User: I have a nanobody design against a Streptomyces acetyltransferase. How does it sit on the target?

Target: MRKSYAAVLTAVMGAVAVVASTTPSYAAANPASICGSGYSVIDSEKVSNSPAATSYLLWNGSSNCVVTIRAIAGKATLMHAKLRVQGGSWKGDENDYTSYAGPVRAAANGTCVMWGGGINEASYTSGWEHCG

Starting nanobody: QVQLVESGGGSVQAGGSLRLSCAASGYTSSIEMIAWFRQAPGKGDERVAVIFFDFVSTNYADSVKGRFTISQDNAKNTVYLQMNSLKPEDTALYYCASRDPSSPSKTASNWGQGTQVTVSS

Folding the sequences together gives this model.
């Protein structure tokens, strides 16, 4: 029972390894994992349908974090994530990425934030939100 | 709404330089970014440079990195593309585009008509 699947799986995995010689794409990264320990998603906005990408706003109790994530990783393309705490300047991350832009983090203590992101020519920028 | 007008195109020998200008007007809020694109004969559009104004970031296509520089004037109404060490492969119609930062559709909302650059060998 246990060994026969191992042998067949090894042969099939060998054939799958031949398939793996193709350049693999992987599924969307997890926004909480990108932002780090204690962060939870508190808002999101789909910024593009093609390629599909979403910007996420996260909070860990003292800081906000923004990431922009593609649904399916692909050829590196212009992506950004950005965050501004009321009274401060924009922080951002913009480059040619295959999967995500960010994390962009800032402490926010009872103040509003603006946030957003983009891919290629598509973008989203919030108003002043999450004021508390 | 937003109008973009390109200028500075022309003919130059390989190894030469040109500076393109993209003048923006008619906007009611801060422009988030301006990108330069080019379309060579028989090819699709290529984004060659982009400048983000919110957090001051620039990005370049690999084909032009180290040769082209995107910048803005102090009034932030004009964006420049300084093109150095030009090659025949840089021959194209160059145009700029802006993006509406508030639009849920996320498409560049305005395109210029373009300015021709021709690089002879």
């Amino acid at each position: 029972m246990r060994k026969s699947y191992a042998a067949v799986l090894t042969a099939v995995m060998g054939a799958v390894a031949v398939v793996a010689s193709t350049t693999p794409s992987y599924a969307a990264a997890n926004p909480a994992s990108i932002c780090g320990s204690g962060y939870s998603v508190i808002d999101s906005e789909k910024v593009s349908n093609s390629p599909a990408a979403t910007s996420y706003l996260l909070w860990n109790g003292s800081s906000n974090c923004v990431v922009t994530i593609r649904a399916i990783a692909g050829k590196a393309t212009l992506m950004h994530a950005k965050l501004r705490v009321q009274g401060g300047s924009w922080k951002g991350d913009e480059n040619d990425y295959t999967s995500y832009a960010g994390p962009v983090r800032a402490a926010a203590n009872g103040t509003c934030v603006m946030w957003g992101g983009g891919i290629n020519e598509a973008s989203y920028t919030s108003g002043w939100e999450h004021c508390g | 709404q937003v109008q973009l007008v390109e200028s500075g195109g022309g003919s130059v020998q390989a190894g030469g330089s040109l500076r393109l200008s993209c003048a923006a007007s008619g906007y009611t809020s801060s422009i988030e970014m301006i990108a330069w694109f080019r379309q060579a004969p028989g090819k699709g559009d290529e984004r060659v440079a982009v400048i983000f104004f919110d957090f001051v970031s620039t990005n370049y296509a690999d084909s032009v990195k180290g040769r082209f520089t995107i910048s803005q004037d102090n009034a932030k109404n004009t964006v420049y593309l300084q093109m150095n060490s030009l090659k025949p492969e840089d021959t194209a119609l160059y145009y700029c585009a802006s993006r509406d930062p508030s639009s849920p559709s996320k498409t560049a909302s305005n395109w210029g008509q373009g300015t021709q650059v021709t690089v002879s060998s």

Model: It lies across a surface made mostly of strands. With each chain numbered sequentially, CDR2 places F52 against target H80 and E94, and F55 against target H80, K82 and W90 through E94. Binder E32 and D54 form salt bridges with target K82. In CDR3, K106 pairs with target E45, while R99 and A108 rest on target E121. All structures and binding outcomes here are computed rather than measured, and may be mistaken.

User: What do D54M and K106Y do together?

Model: The variant ranks worse. Both replacements remove a charge that forms a salt bridge, with target K82 and E45 respectively. That may explain the drop, but no reliable pose shows where the new side chains go.

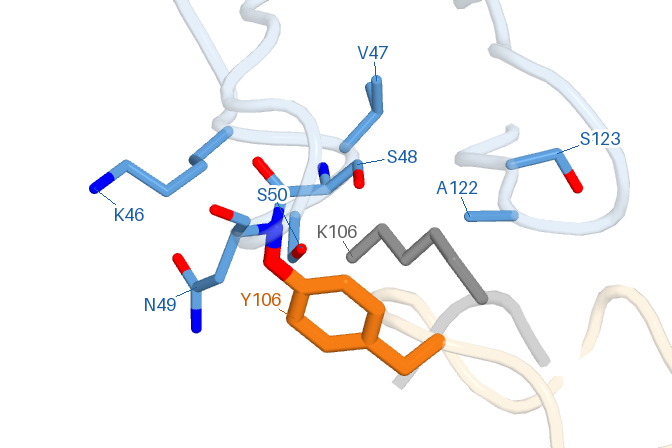
K106Y is shown near target K46, V47 and S123, with the old side chain gray, the new one orange and target residues blue. Only one of the repeated predictions is pictured each time, with dashes for its possible hydrogen bonds; a bond that most other predictions lack is treated as absent in the text.

User: And D54M alone?

Model: It also ranks worse. Binder D54 touches target W90 and pairs with K82. The variant's placement is uncertain, but methionine cannot form that salt bridge, which suggests the charge matters.

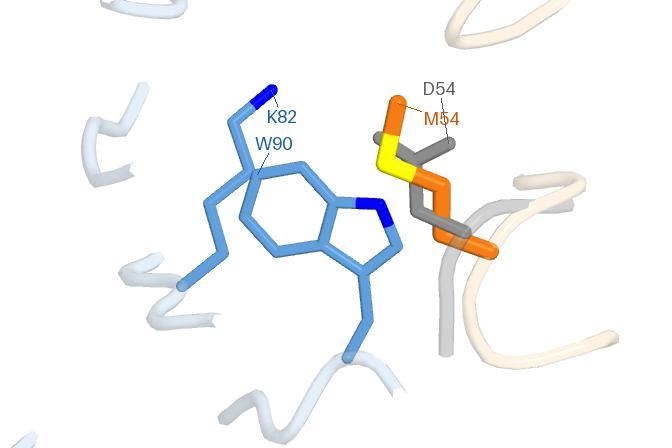
D54M is shown with target K82 and W90.

User: What about A108F in CDR3?

Model: Predicted affinity is lower. The small alanine rests against target E121, where a rigid aromatic ring may fit poorly, though there is no dependable pose to confirm this.

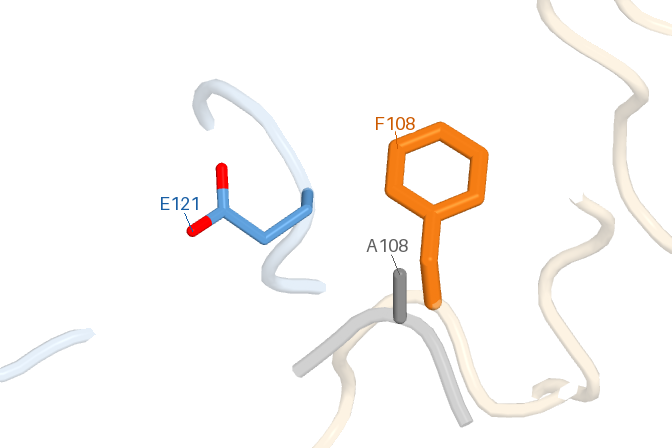
A108F is shown beside target E121.

User: How does M33R in CDR1 fare?

Model: It ranks far better and becomes the parent sequence. Methionine only grazes target E121, whereas arginine donates a hydrogen bond to the backbone of target N120. Binder N59 also trades its hydrogen bond with target N95 for bonds to E94 and D96. A long polar side chain seems to suit this loop.

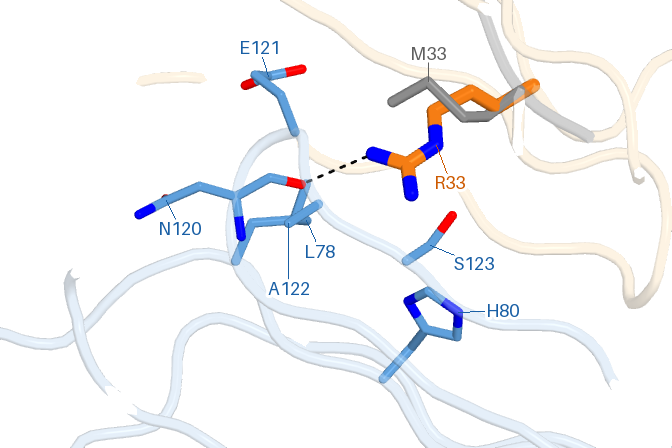
M33R is shown with target L78, H80 and N120 through S123.

User: What happens with S105I in CDR3?

Model: Predicted affinity is far lower. Either side chain merely brushes target S123, so local contacts do not explain it. Elsewhere, binder R33 gains a salt bridge with target E121, but binder F52 loses target L78 and binder N59 loses target E94, hinting at an indirect cost.

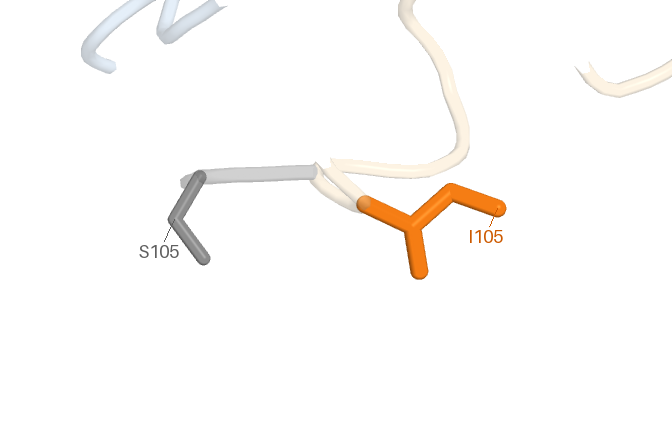
S105I is shown with the old binder laid onto the new pose.

User: And F52L in CDR2?

Model: This ranks far worse. Leucine keeps the ring's contacts with target H80 and E94 but no longer reaches L78. Binder N59 also loses its hydrogen bonds to target E94 and D96. Leucine may give up packing without offering anything polar in return.

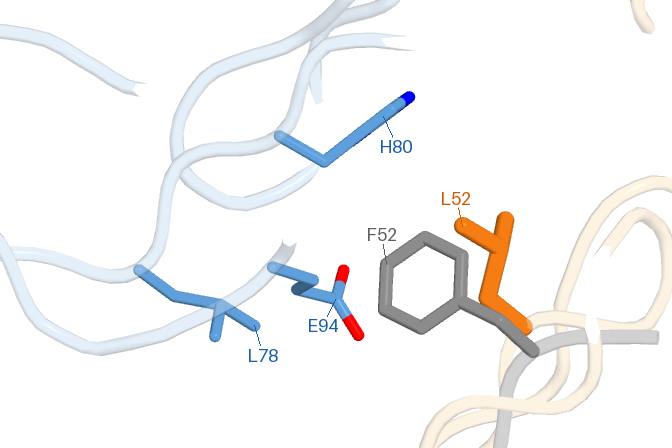
F52L is shown with target L78, H80 and E94.

User: What about R99N with S105V, both in CDR3?

Model: The pair ranks worse. Binder R99 lies against target E121 and hydrogen-bonds to its backbone, while the shorter asparagine makes no lasting contact. Valine, like serine, hardly meets target S123. Lost reach is a plausible cause, though neither replacement is isolated.

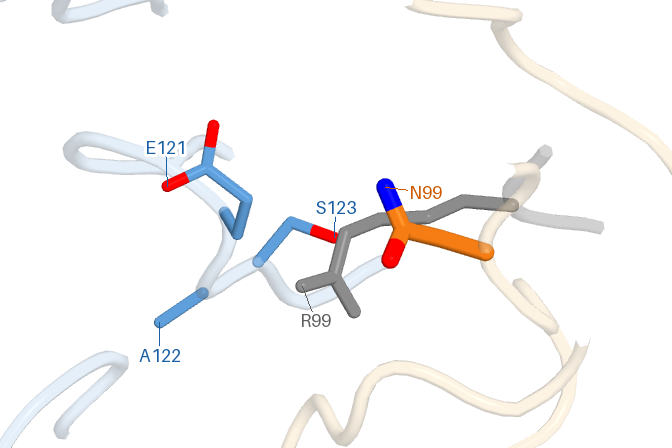
R99N is shown with target E121, A122 and S123.

User: How do F55R and S57N in CDR2 do?

Model: They rank far worse. The broad contact of binder F55 around target W90 disappears, and arginine finds no stable partner. Binder S57 hydrogen-bonds to target E94, whereas asparagine rests on target G92. The nanobody sits differently, perhaps because it lacks the ring as an anchor.

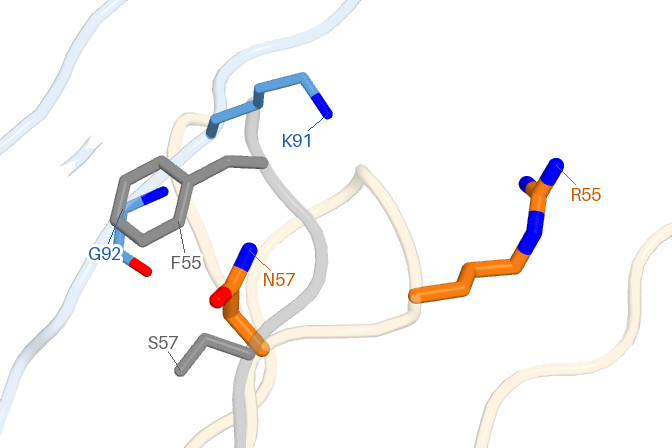
F55R and S57N are shown near target K91 and G92, with the old binder laid onto the new pose.

User: What does F52S do?

Model: Predicted affinity is higher, so it joins M33R in the parent sequence. Serine exchanges packing against target L78, H80 and E94 for a hydrogen bond to E94. The pose shifts, and binder R33 moves its hydrogen bond from target N120 to H80. The hydroxyl apparently permits an arrangement that leucine cannot.

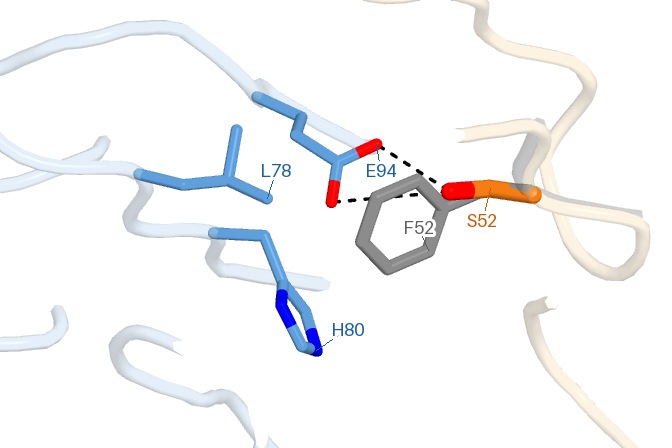
F52S is shown with target L78, H80 and E94.

User: And V56D in CDR2?

Model: That variant ranks far worse. Neither residue holds a contact with the target, so the cause is unclear. Binder R47 loses a hydrogen bond to target N120, and binder K106 loses packing against target S123. The added charge might disturb the loop.

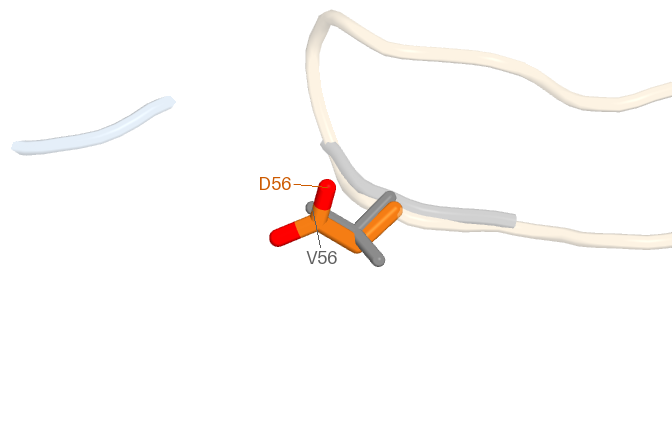
V56D is shown in close-up.

User: What about F55Y with R99L?

Model: Together they give far lower predicted affinity. Tyrosine retains most of the ring's packing and adds a hydrogen bond to target E94. Leucine settles against target E121, which binder R99 only skims in the parent sequence. Those contacts do not explain the drop, but the pose shifts and binder R33 bonds to target N120 instead of H80, so the cost may lie in the rearrangement.

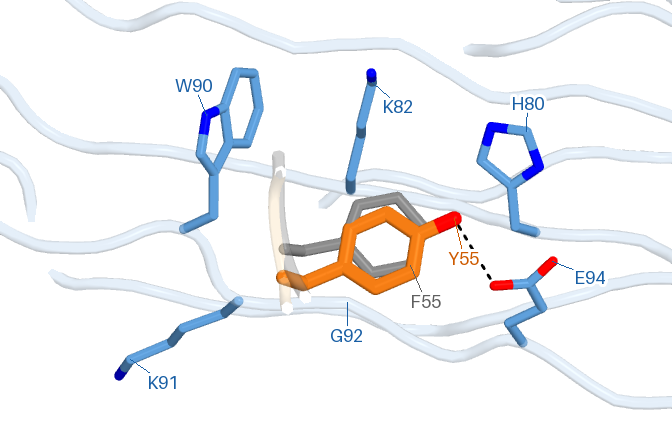
F55Y is shown with target H80, K82, W90 and E94, with the old binder laid onto the new pose.

User: How does E32D in CDR1 fare with D54G?

Model: It ranks far worse. Both original acids pair with target K82, and binder E32 also hydrogen-bonds to target T125. Shortening one and removing the other probably undermines that pairing, although the new pose is too uncertain to read.

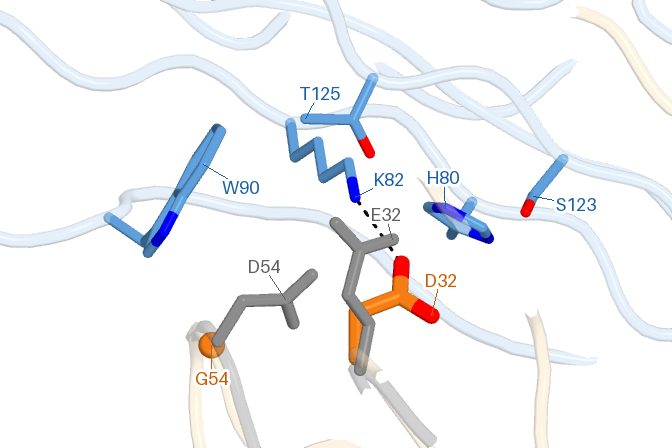
E32D and D54G are shown with target H80, K82, W90, S123 and T125.

User: What happens with S52F and A108L?

Model: The variant ranks better, and both replacements enter the parent sequence. The restored ring again covers target L78, H80 and E94, while leucine reaches target E121, which alanine no longer holds. Binder R33 and N59 regain hydrogen bonds to target N120 and E94 respectively, though binder E32 loses its salt bridge. Since F52 ranks below serine when A108 is present, leucine probably supplies the gain, perhaps fitting where the bulkier F108 does not.

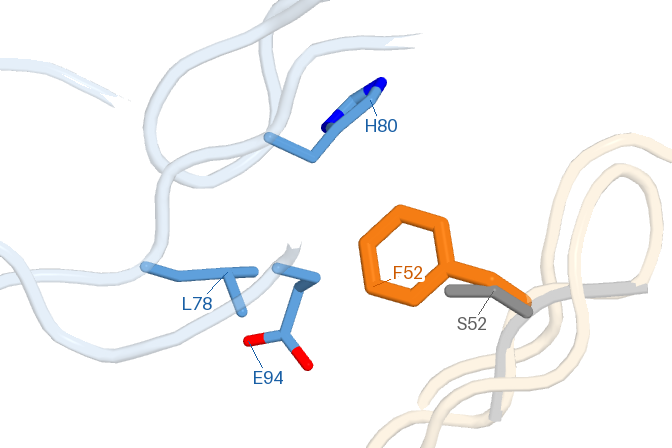
S52F is shown with target L78, H80 and E94.

User: And F55R with K106R?

Model: Predicted affinity is far lower. In the parent sequence, binder K106 lies along target V47, S123 and Y124, pairs with E45 and shares a backbone hydrogen bond with S123. Arginine keeps that charge, so losing the F55 ring against target H80 and W90 is the likelier cause. No trustworthy pose emerges, however, and either replacement could contribute.

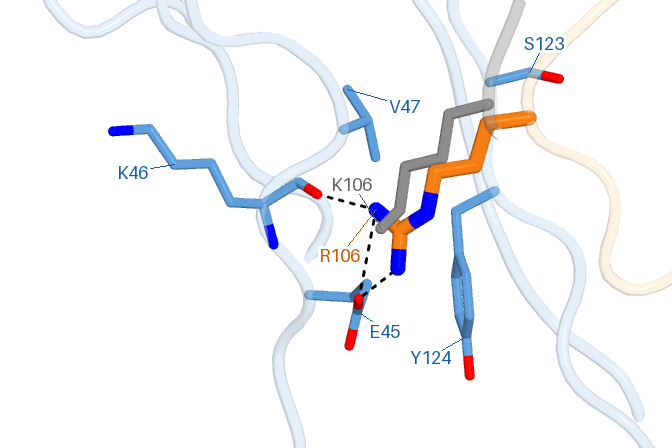
K106R is shown with target E45, V47, S123 and Y124.

User: What do D54N and K106G do?

Model: They rank far worse. Asparagine still touches target W90 but loses the salt bridge to K82. Glycine gives up lysine's packing and its pairing with target E45, leaving only faint contact with A122 and S123. Binder E32 regains its salt bridge to target K82, apparently too little to compensate.

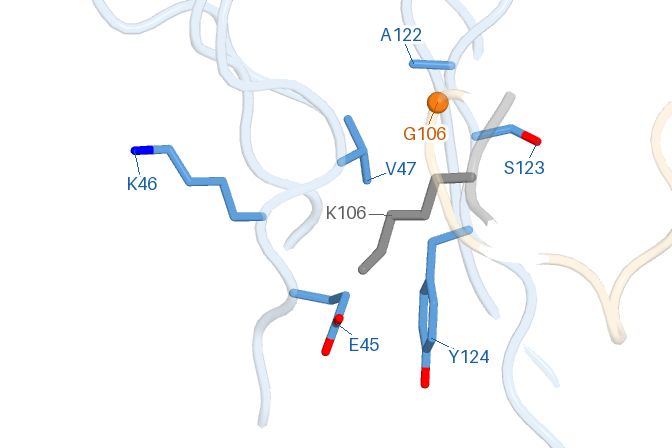
K106G is shown with target E45, V47 and A122 through Y124.

User: Which design is best overall?

Model: The one carrying M33R and A108L, with F52 restored. It ranks far better than the start, and its interface is predicted with confidence.

Final nanobody: QVQLVESGGGSVQAGGSLRLSCAASGYTSSIERIAWFRQAPGKGDERVAVIFFDFVSTNYADSVKGRFTISQDNAKNTVYLQMNSLKPEDTALYYCASRDPSSPSKTLSNWGQGTQVTVSS

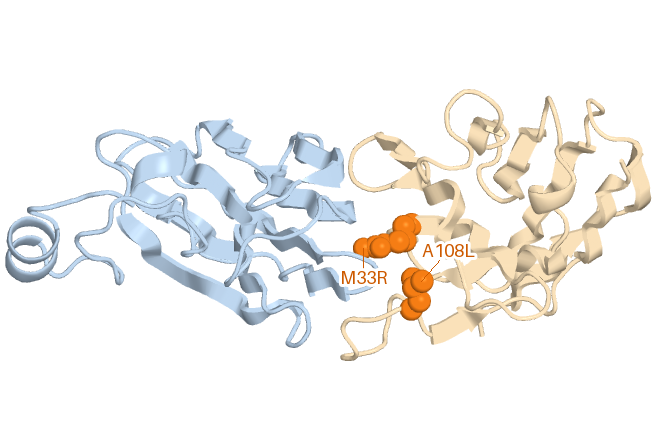
The final complex is shown with the target pale blue, the binder pale orange and side chains that differ from the start as orange spheres.

User: What does this target want from a binder?

Model: The predictions favor phenylalanine at binder position 55, lying on the patch around target H80 and W90. They also favor matched charges, with binder D54 facing target K82 and binder K106 facing target E45, although the evidence for F55 and K106 comes only from paired replacements. At the target's N120 and E121 loop, they favor a long hydrogen-bond donor, R33, and a medium aliphatic side chain, L108. Binder position 52 can use either phenylalanine's packing or serine's hydrogen bond.

The predictions argue against leucine at binder position 52, phenylalanine at 108, arginine at 55 and removing the acid at 54. They also disfavor aspartate at 56 and isoleucine at 105, even though those positions make little or no contact with the target.